The target was a DUF1841 family protein from an Anaerolineae bacterium.

Target sequence: MRSKSMEDKYAELRYLTRARLGLIWEMVMNEAELEGENARFAEVLKQHPEYFDIWEQAAALPPEETVLRDGTNPFVHVAIHHTIENQIADHDPPQTAETLEALMRAGYTRHEAIHAIGALLADEIFEILRDDGPFDEAGYVEALRDLARTAKRRRRRRRPRRKAL

Starting nanobody, numbered sequentially: EVQLVESGGGLVQPGGSLRLSCAASGRTFSDLVMGWFRQAPGQEREFVALIMWSGFGTDYSDSAKGRFTISRDNAKNTVYLQMNSLKPEDTGVYFCAAVALDELGQIYWGQGTQVTVSS

Here is the predicted structure of the unmutated complex.
């Protein structure tokens, strides 16, 4: 049997569309109650006010049209955030939540910590095509652990010296 | 469900140029990670170039660097491979490949287009 597949962890992205994003955003603007994955995605959208105008127009954008804001594709950006939020919610891999906590103890906001983890995820996706192979979960987990170790080291270096008596 | 259709292959003399195109169609939430591979007769398929989502960059095999350029036109949902200074060892079938964020376990492949570099 294959080990636990990262493809299964991304299954919820399978149905993500710009129309569904637009519907979720309409529900946010109308203060409608959202649950589960939709509520998690809504929170991701709300944490990107620089893209609110894009969310309002998402259903009307042609699906093949690339949108850039300051060199970043907002749909790629929030899909990466959503993937990480799902990893955290599912505790799978457990190292994602562990790394988030380590980064926040080191002074990252939650949003900044998710950005740092997102960069690791993007690197692993690059390797899928470069290596003509499956998602390297072991490599991703090792990268998460390295990030957490670095954050612990920085926190210790930032502690003030004891005051002289 | 992504479908990829390559074009632009053909016969060219050494030192010549070709431009390959790959049109992508199907459902996309965002632009795709796309690339080119090639397979010479009796050899395994090998990586040539990739282009990440807009704003994330490109990469090339050692044999492609300096001679080949990958680019994309997102309005046409098309990726290109500009091949210059072609050599007989560049001969092979060139395949377009794509990865979608919502299907990380699936590499989509085109049918391939033949490139022949011969005098």

All structures and binding outcomes here were computed predictions, not measurements.

Round 1 tried D31G/V99I/I107L. The binder's Asp31 had hydrogen-bonded to target Asn73, while its Val99 and Ile107 lay against the target helix around Ile128. With these substitutions, the binder was predicted to bind far less tightly. No reliable pose emerged, though losing the hydrogen bond may have contributed.

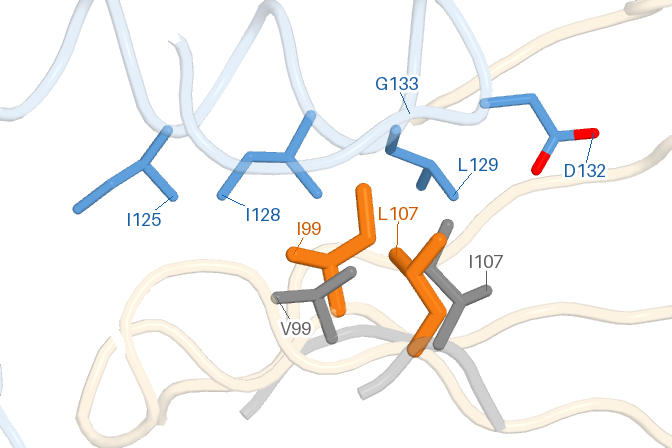
I107L/V99I overlaid on the earlier pose near target Ile128, Leu129 and Asp132, with old side chains gray, new ones orange and target residues blue. These views use one predicted model apiece and draw its polar contacts as dashes; a bond that most other predictions lack is treated as absent in the text.

Round 2 tried M52I/G55D/V99Q. Binder Met52 had rested on target Phe126, Gly55 had grazed Gly71, and Val99 had met Ile128 and Leu129. Carrying these, the binder was expected to attach far less firmly. Its placement was uncertain, but polar glutamine plausibly suited that greasy patch poorly.

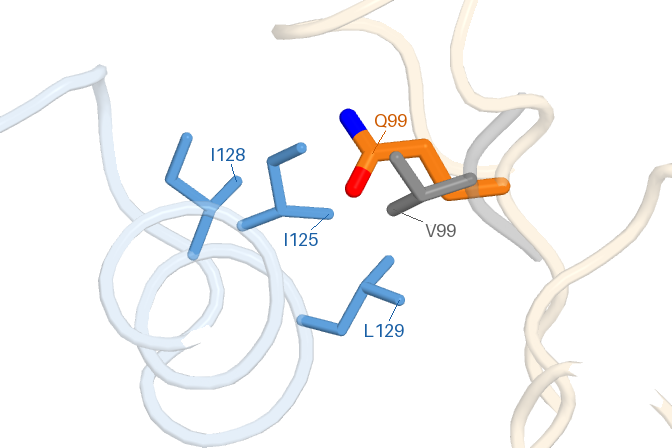
V99Q beside target Ile125, Ile128 and Leu129.

Round 3 tried F29I/L101F/L104S. Binder Phe29 had nestled around target Leu21 and Phe75, Leu101 against Ala79, and Leu104 against Tyr10, Ile125 and Ile128. The predicted effect was much weaker binding. There was no dependable pose, but small, polar serine probably gave up leucine's hydrophobic packing.

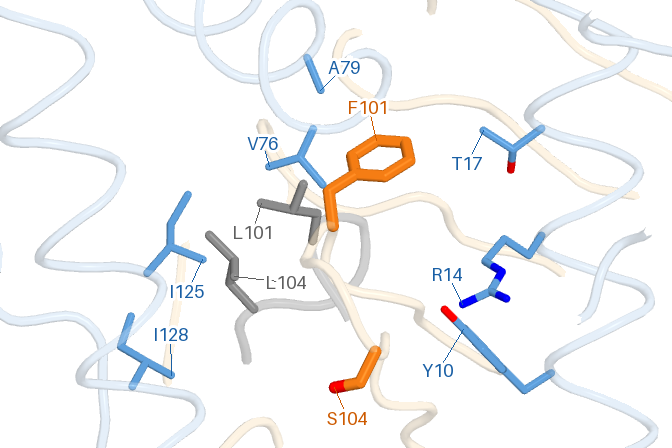
L101F/L104S near target Tyr10, Ala79, Ile125 and Ile128.

Round 4 tried A97T/L101F/L104N, changing the same CDR3 leucines plus Ala97, which had brushed target Leu129. With these, the modelled binder bound far less tightly. It could not be placed reliably, and a polar residue at 104 was again a suspect.

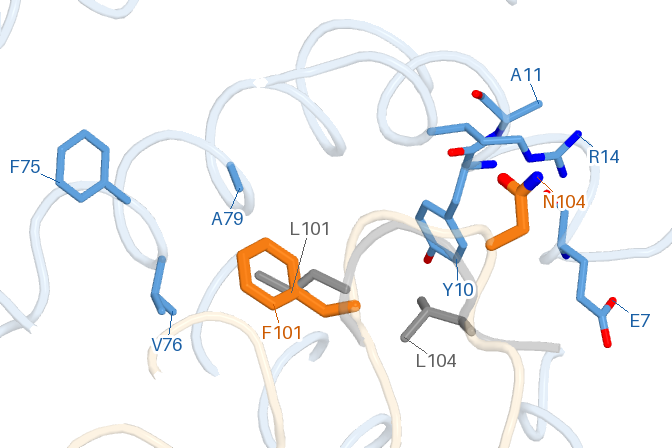
L101F/L104N overlaid on the earlier pose near target Tyr10, Val76 and Ala79.

Round 5 tried M52V/W53I/V99I. Binder Trp53 had covered target Val76, Ile80 and Ile125, with Met52 and Val99 along the target's Phe126 helix. This variant was predicted to attach far less firmly. No clear pose formed, perhaps because isoleucine could not span the helices as tryptophan had.

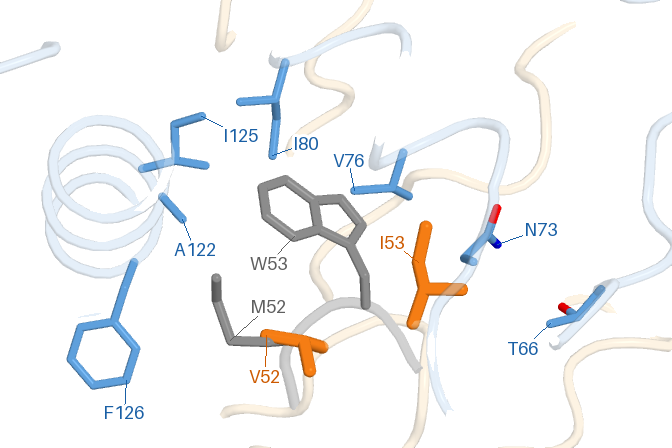
W53I/M52V overlaid on the earlier pose near target Val76, Ile80 and Phe126.

Round 6 tried R27A/D31Y/G105N. Binder Arg27 had skimmed target Tyr15 and Thr17, Asp31 had bonded to Asn73, and Gly105 had grazed Glu7. The computed effect was much weaker binding. Without a trustworthy pose, the loss of Asp31 was only one possible cause.

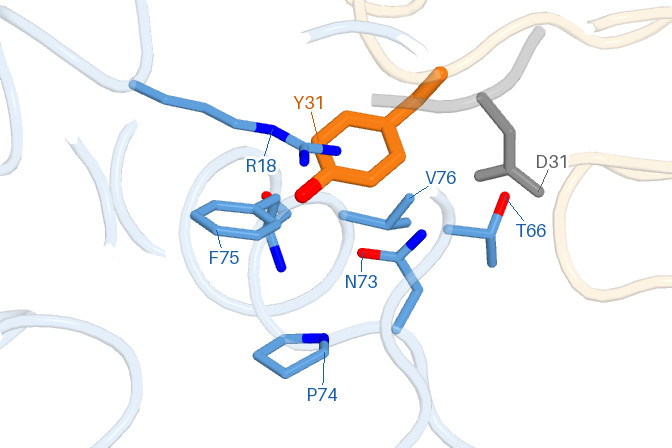
D31Y overlaid on the earlier pose near target Arg18 and Asn73.

Round 7 tried F29M/L50F/I107R. Binder Phe29 had sat by target Phe75, Leu50 on Phe126, Leu129 and Arg130, and Ile107 on Ile128 and Asp132. With these, the binder was predicted to bind less tightly. Its pose was unresolved, so nothing showed whether the arginine could pair with target Asp132.

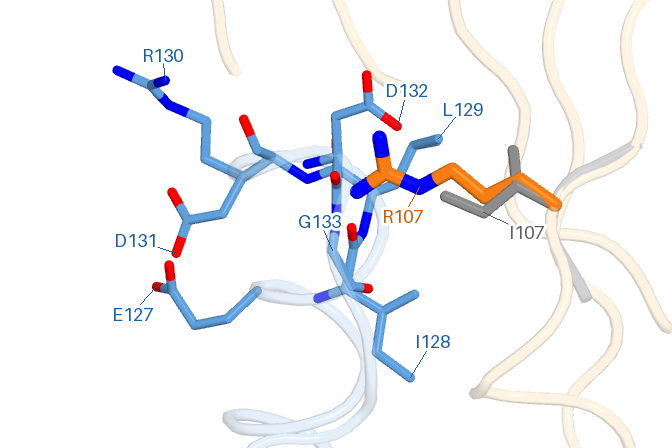
I107R overlaid on the earlier pose near target Ile128 and Asp132.

Round 8 tried D31R/G105Y/I107L, at positions that had faced target Asn73, Glu7, and Ile128 with Asp132, respectively. Carrying these, the binder was expected to attach far less firmly. It found no convincing placement, and long, cationic arginine may have been a poor stand-in for aspartate.

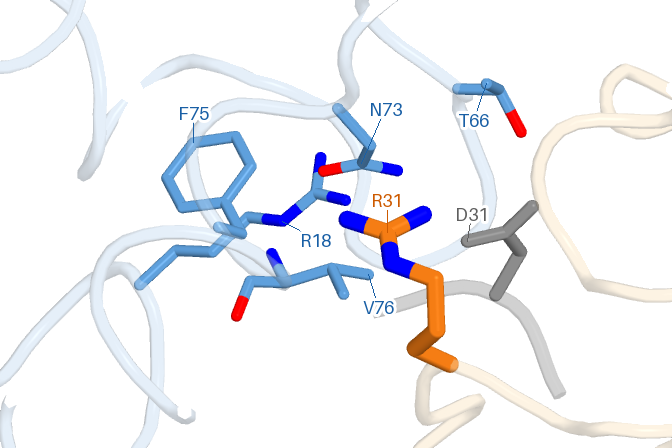
D31R overlaid on the earlier pose near target Arg18 and Asn73.

Round 9 tried M34L/M52G/L101F. Binder Met34 had grazed target Leu129, Met52 had rested on Phe126, and Leu101 on Ala79. The predicted effect was much stronger binding, and this became the current lead.

The pose shifted. Binder Phe101 reached target Leu13, Tyr15, Ala79, Ile80 and Ile125, while the new Gly52 and Leu34 made only glancing contact. Binder Val33 moved from target Leu129 onto Phe126, and binder Ser30 gained hydrogen bonding to target Asn73. L101F had also appeared in two losing variants, so the ring was no guarantee. Removing the side chain at 52 may have let the binder reseat, but no substitution was tested alone.

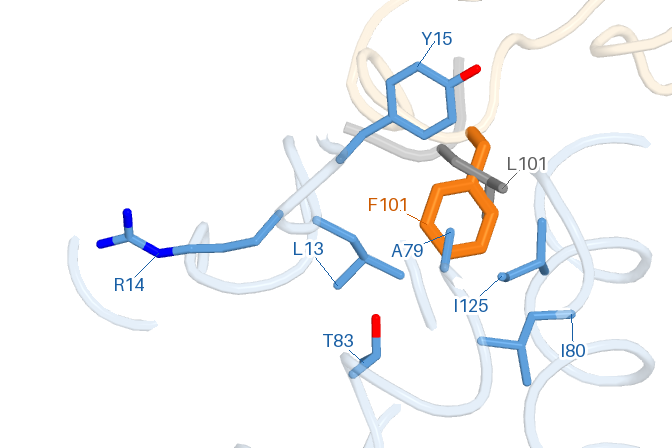
L101F among target Leu13, Tyr15, Ala79, Ile80 and Ile125.

Round 10 tried G55T/D102I/G105Q on that lead. The binder's glycines had made backbone hydrogen bonds with target Gly71 and Ala11, and its Asp102 had touched target Tyr15. With these, the modelled binder bound far less tightly. It adopted a different pose, with its Ile102 on target Leu13, Arg14 and Thr17, and its Gln105 on target Tyr10. Those backbone bonds vanished, possibly because they needed glycine's flexibility.

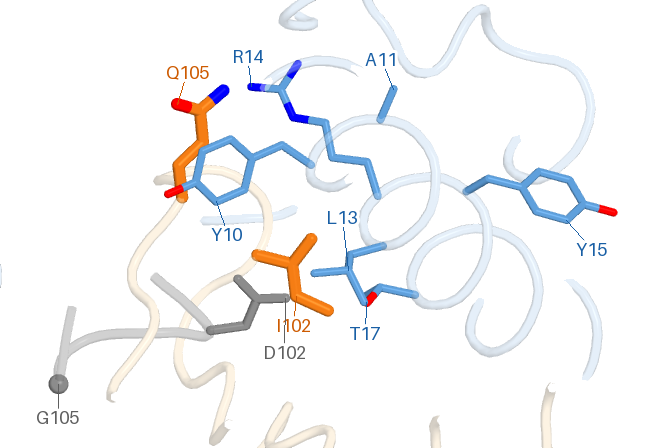
D102I/G105Q near target Tyr10, Leu13, Arg14 and Thr17.

Round 11 tried G57S/V99L/F101I. Binder Gly57 had lacked a steady partner, Val99 had only brushed target Ile128 and Leu129, and Phe101 had filled the patch around target Ala79. Carrying these, the binder was predicted to attach more firmly, and it became the current lead.

Binder Ser57 met target Phe126 and hydrogen-bonded to the backbone of Ala164. Binder Leu99 pressed on target Ile128, and binder Ile101 touched target Val76 and Leu13, pairing backbones with the latter. Leucine's longer reach and the new bonds may together have outweighed losing the bond from binder Gly55 to target Gly71.

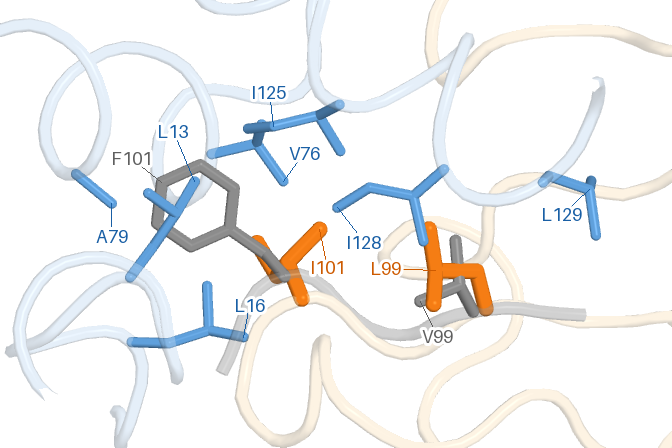
F101I/V99L near target Leu13, Val76 and Ile128.

Round 12 tried T28W/D31M/G35Y in CDR1. Thr28 had hydrogen-bonded to the target's Pro63 backbone and Asp31 to its Asn73, while Gly35 had skimmed its Leu129. The expected effect was much weaker binding. No credible pose remained, and swapping small polar groups for bulk was a plausible cause.

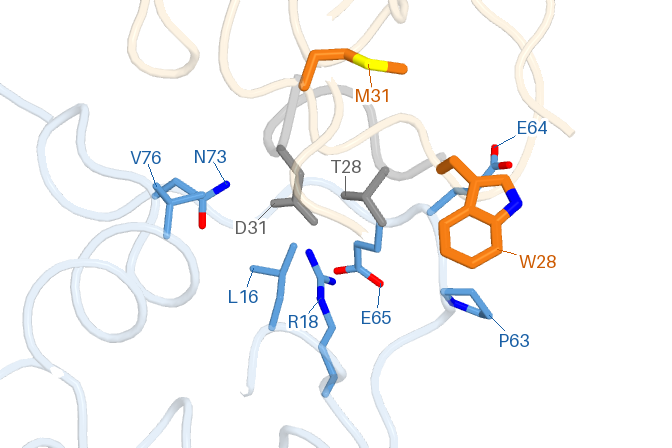
D31M/T28W overlaid on the earlier pose near target Pro63, Glu64 and Asn73.

Round 13 tried L50M/S54W/I101Y. Binder Leu50 had lain on target Phe126 and Arg130, Ser54 on Leu165, and Ile101 on Leu13 and Val76. With these, the binder was predicted to bind less tightly. Its Trp54 added target Ala122 and Phe126, its Met50 kept only Phe126, and its Tyr101 lay on Val76 and Ala79. Hydrogen bonds to target Leu13 and Ala164 were lost, which perhaps cost more than the extra packing repaid.

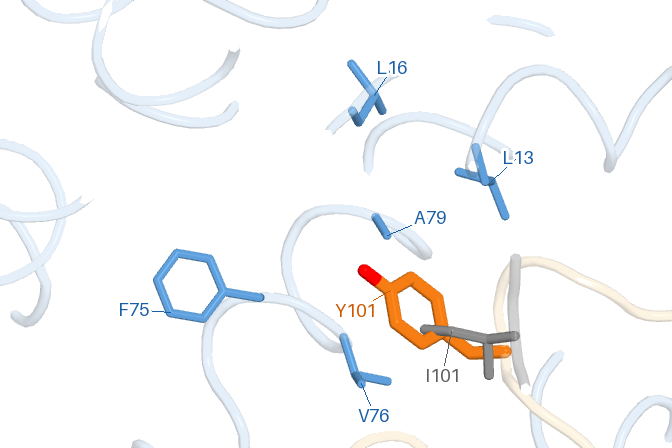
I101Y near target Leu13, Val76 and Ala79.

Round 14 tried L34G/L50I/D102T. Binder Leu34 had grazed target Leu129, Leu50 had met Phe126 and Arg130, and Asp102 had skirted the target loop from Ala11 to Leu13. This variant was expected to attach less firmly. Binder Ile50 added target Leu129, but the backbone bond to target Leu13 disappeared. Position 34 usually points into a nanobody's core, so glycine may also have loosened the fold.

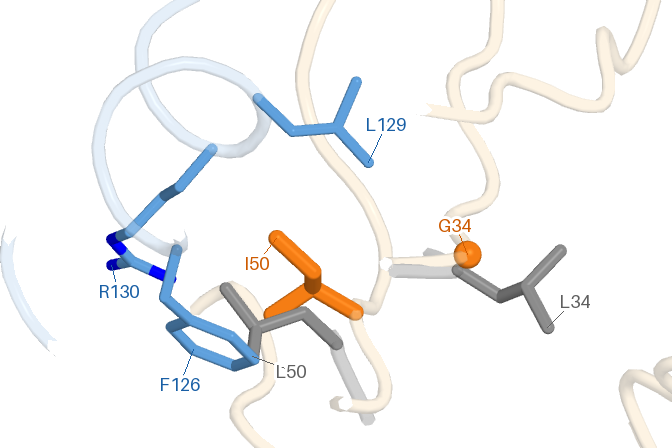
L50I/L34G near target Phe126, Leu129 and Arg130.

Round 15 tried G26D/G35S/L104F. The binder's glycines had brushed target Glu64 and Leu129, while its Leu104 had paired backbones with target Ala11 and touched Ala11, Glu12, Ile125 and Ile128. The computed effect was much weaker binding. Binder Ser35 gained packing on target Leu129, but Phe104 kept only Ile128, and backbone bonds to target Ala11 and Leu13 were gone. The ring probably fitted poorly between loop and helix.

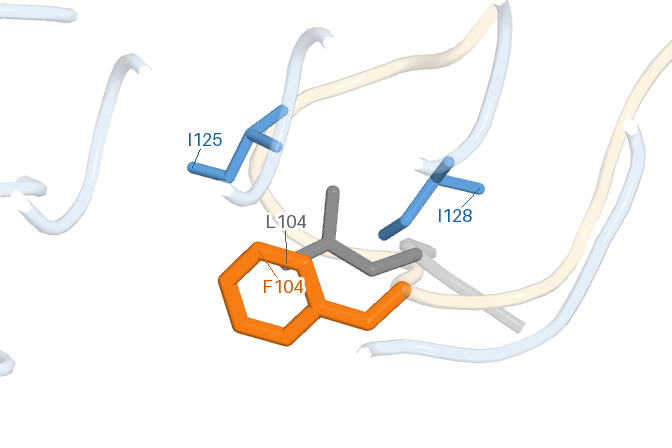
L104F near target Ile125 and Ile128, with the old binder overlaid on the new pose.

Round 16 tried R27M/S54Y/D102N. Binder Arg27 had made no lasting contact, Ser54 had touched target Leu165, and Asp102 had skirted the target's Ala11 loop. With these, the modelled binder bound far less tightly. The pose shifted, binder Tyr54 merely grazed target Asn73, and binder Trp53 lost target Leu165. Bulk at 54 may have displaced CDR2.

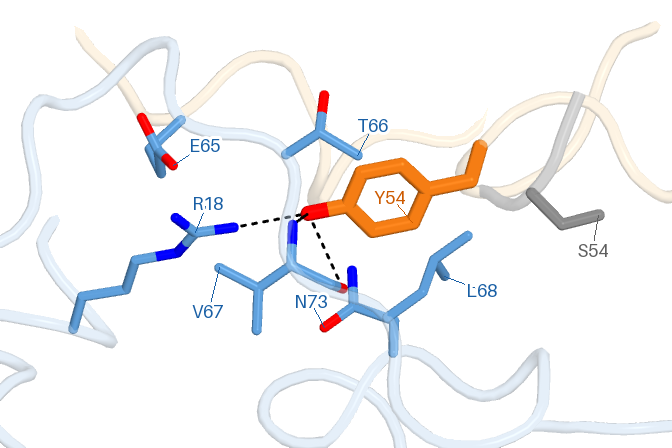
S54Y near target Thr66 and Asn73, with the old binder overlaid on the new pose.

Round 17 tried D31L/S54F/E103M. Binder Asp31 had bonded to target Asn73, Ser54 had met Leu165, and Glu103 had brushed Ala11 and Glu12. Carrying these, the binder was predicted to attach far less firmly. No reliable contacts were available to explain it, though leucine's side chain could not have kept the hydrogen bond.

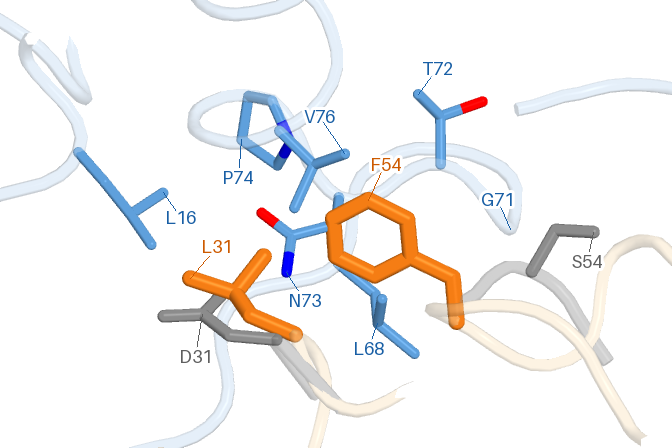
S54F/D31L overlaid on the earlier pose near target Gly71, Asn73 and Val76.

The best design came from round 11 and carried M34L/M52G/G57S/V99L/L101I. It had a confidently modelled interface and was predicted to bind far more tightly than the start.

Final sequence: EVQLVESGGGLVQPGGSLRLSCAASGRTFSDLVLGWFRQAPGQEREFVALIGWSGFSTDYSDSAKGRFTISRDNAKNTVYLQMNSLKPEDTGVYFCAALAIDELGQIYWGQGTQVTVSS

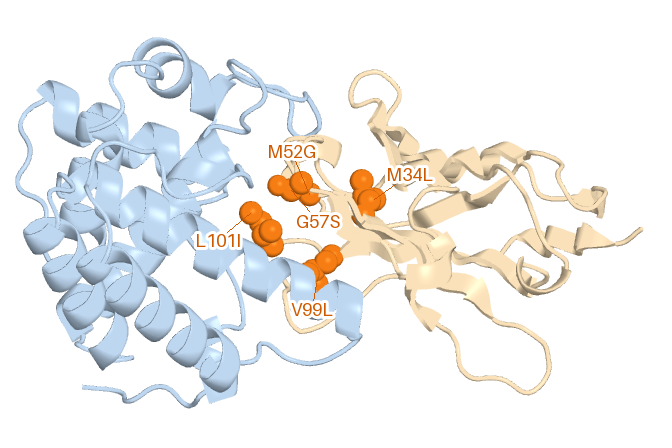
The final complex, with the target pale blue, the binder pale orange and side chains that differ from the start as orange spheres.

Overall, the predictions favored hydrophobic cover for the target helix from Ala122 to Arg130, supplied by binder Val33, Phe37, Phe47, Leu50, Trp53, Leu99, Leu104 and Ile107, with Trp53 also reaching target Val76 and Ile80. They favored aliphatic Ile101 and Leu104 in CDR3, whose backbones paired with target Leu13 and Ala11. Short polar binder residues held the edges: Thr28 at target Pro63, Ser30 and Asp31 at target Asn73, Ser57 at target Ala164, and Asp59 in a salt bridge with target Arg130.

Because substitutions always came in groups, the warnings were trends. The predictions favored glycine at binder positions 52, 55 and 105, and went against replacing Asp31, Leu50 or Asp102, putting aromatics at 54, or making 104 polar or aromatic. Added packing repeatedly failed to help when hydrogen bonds to the target's backbone were lost along the way.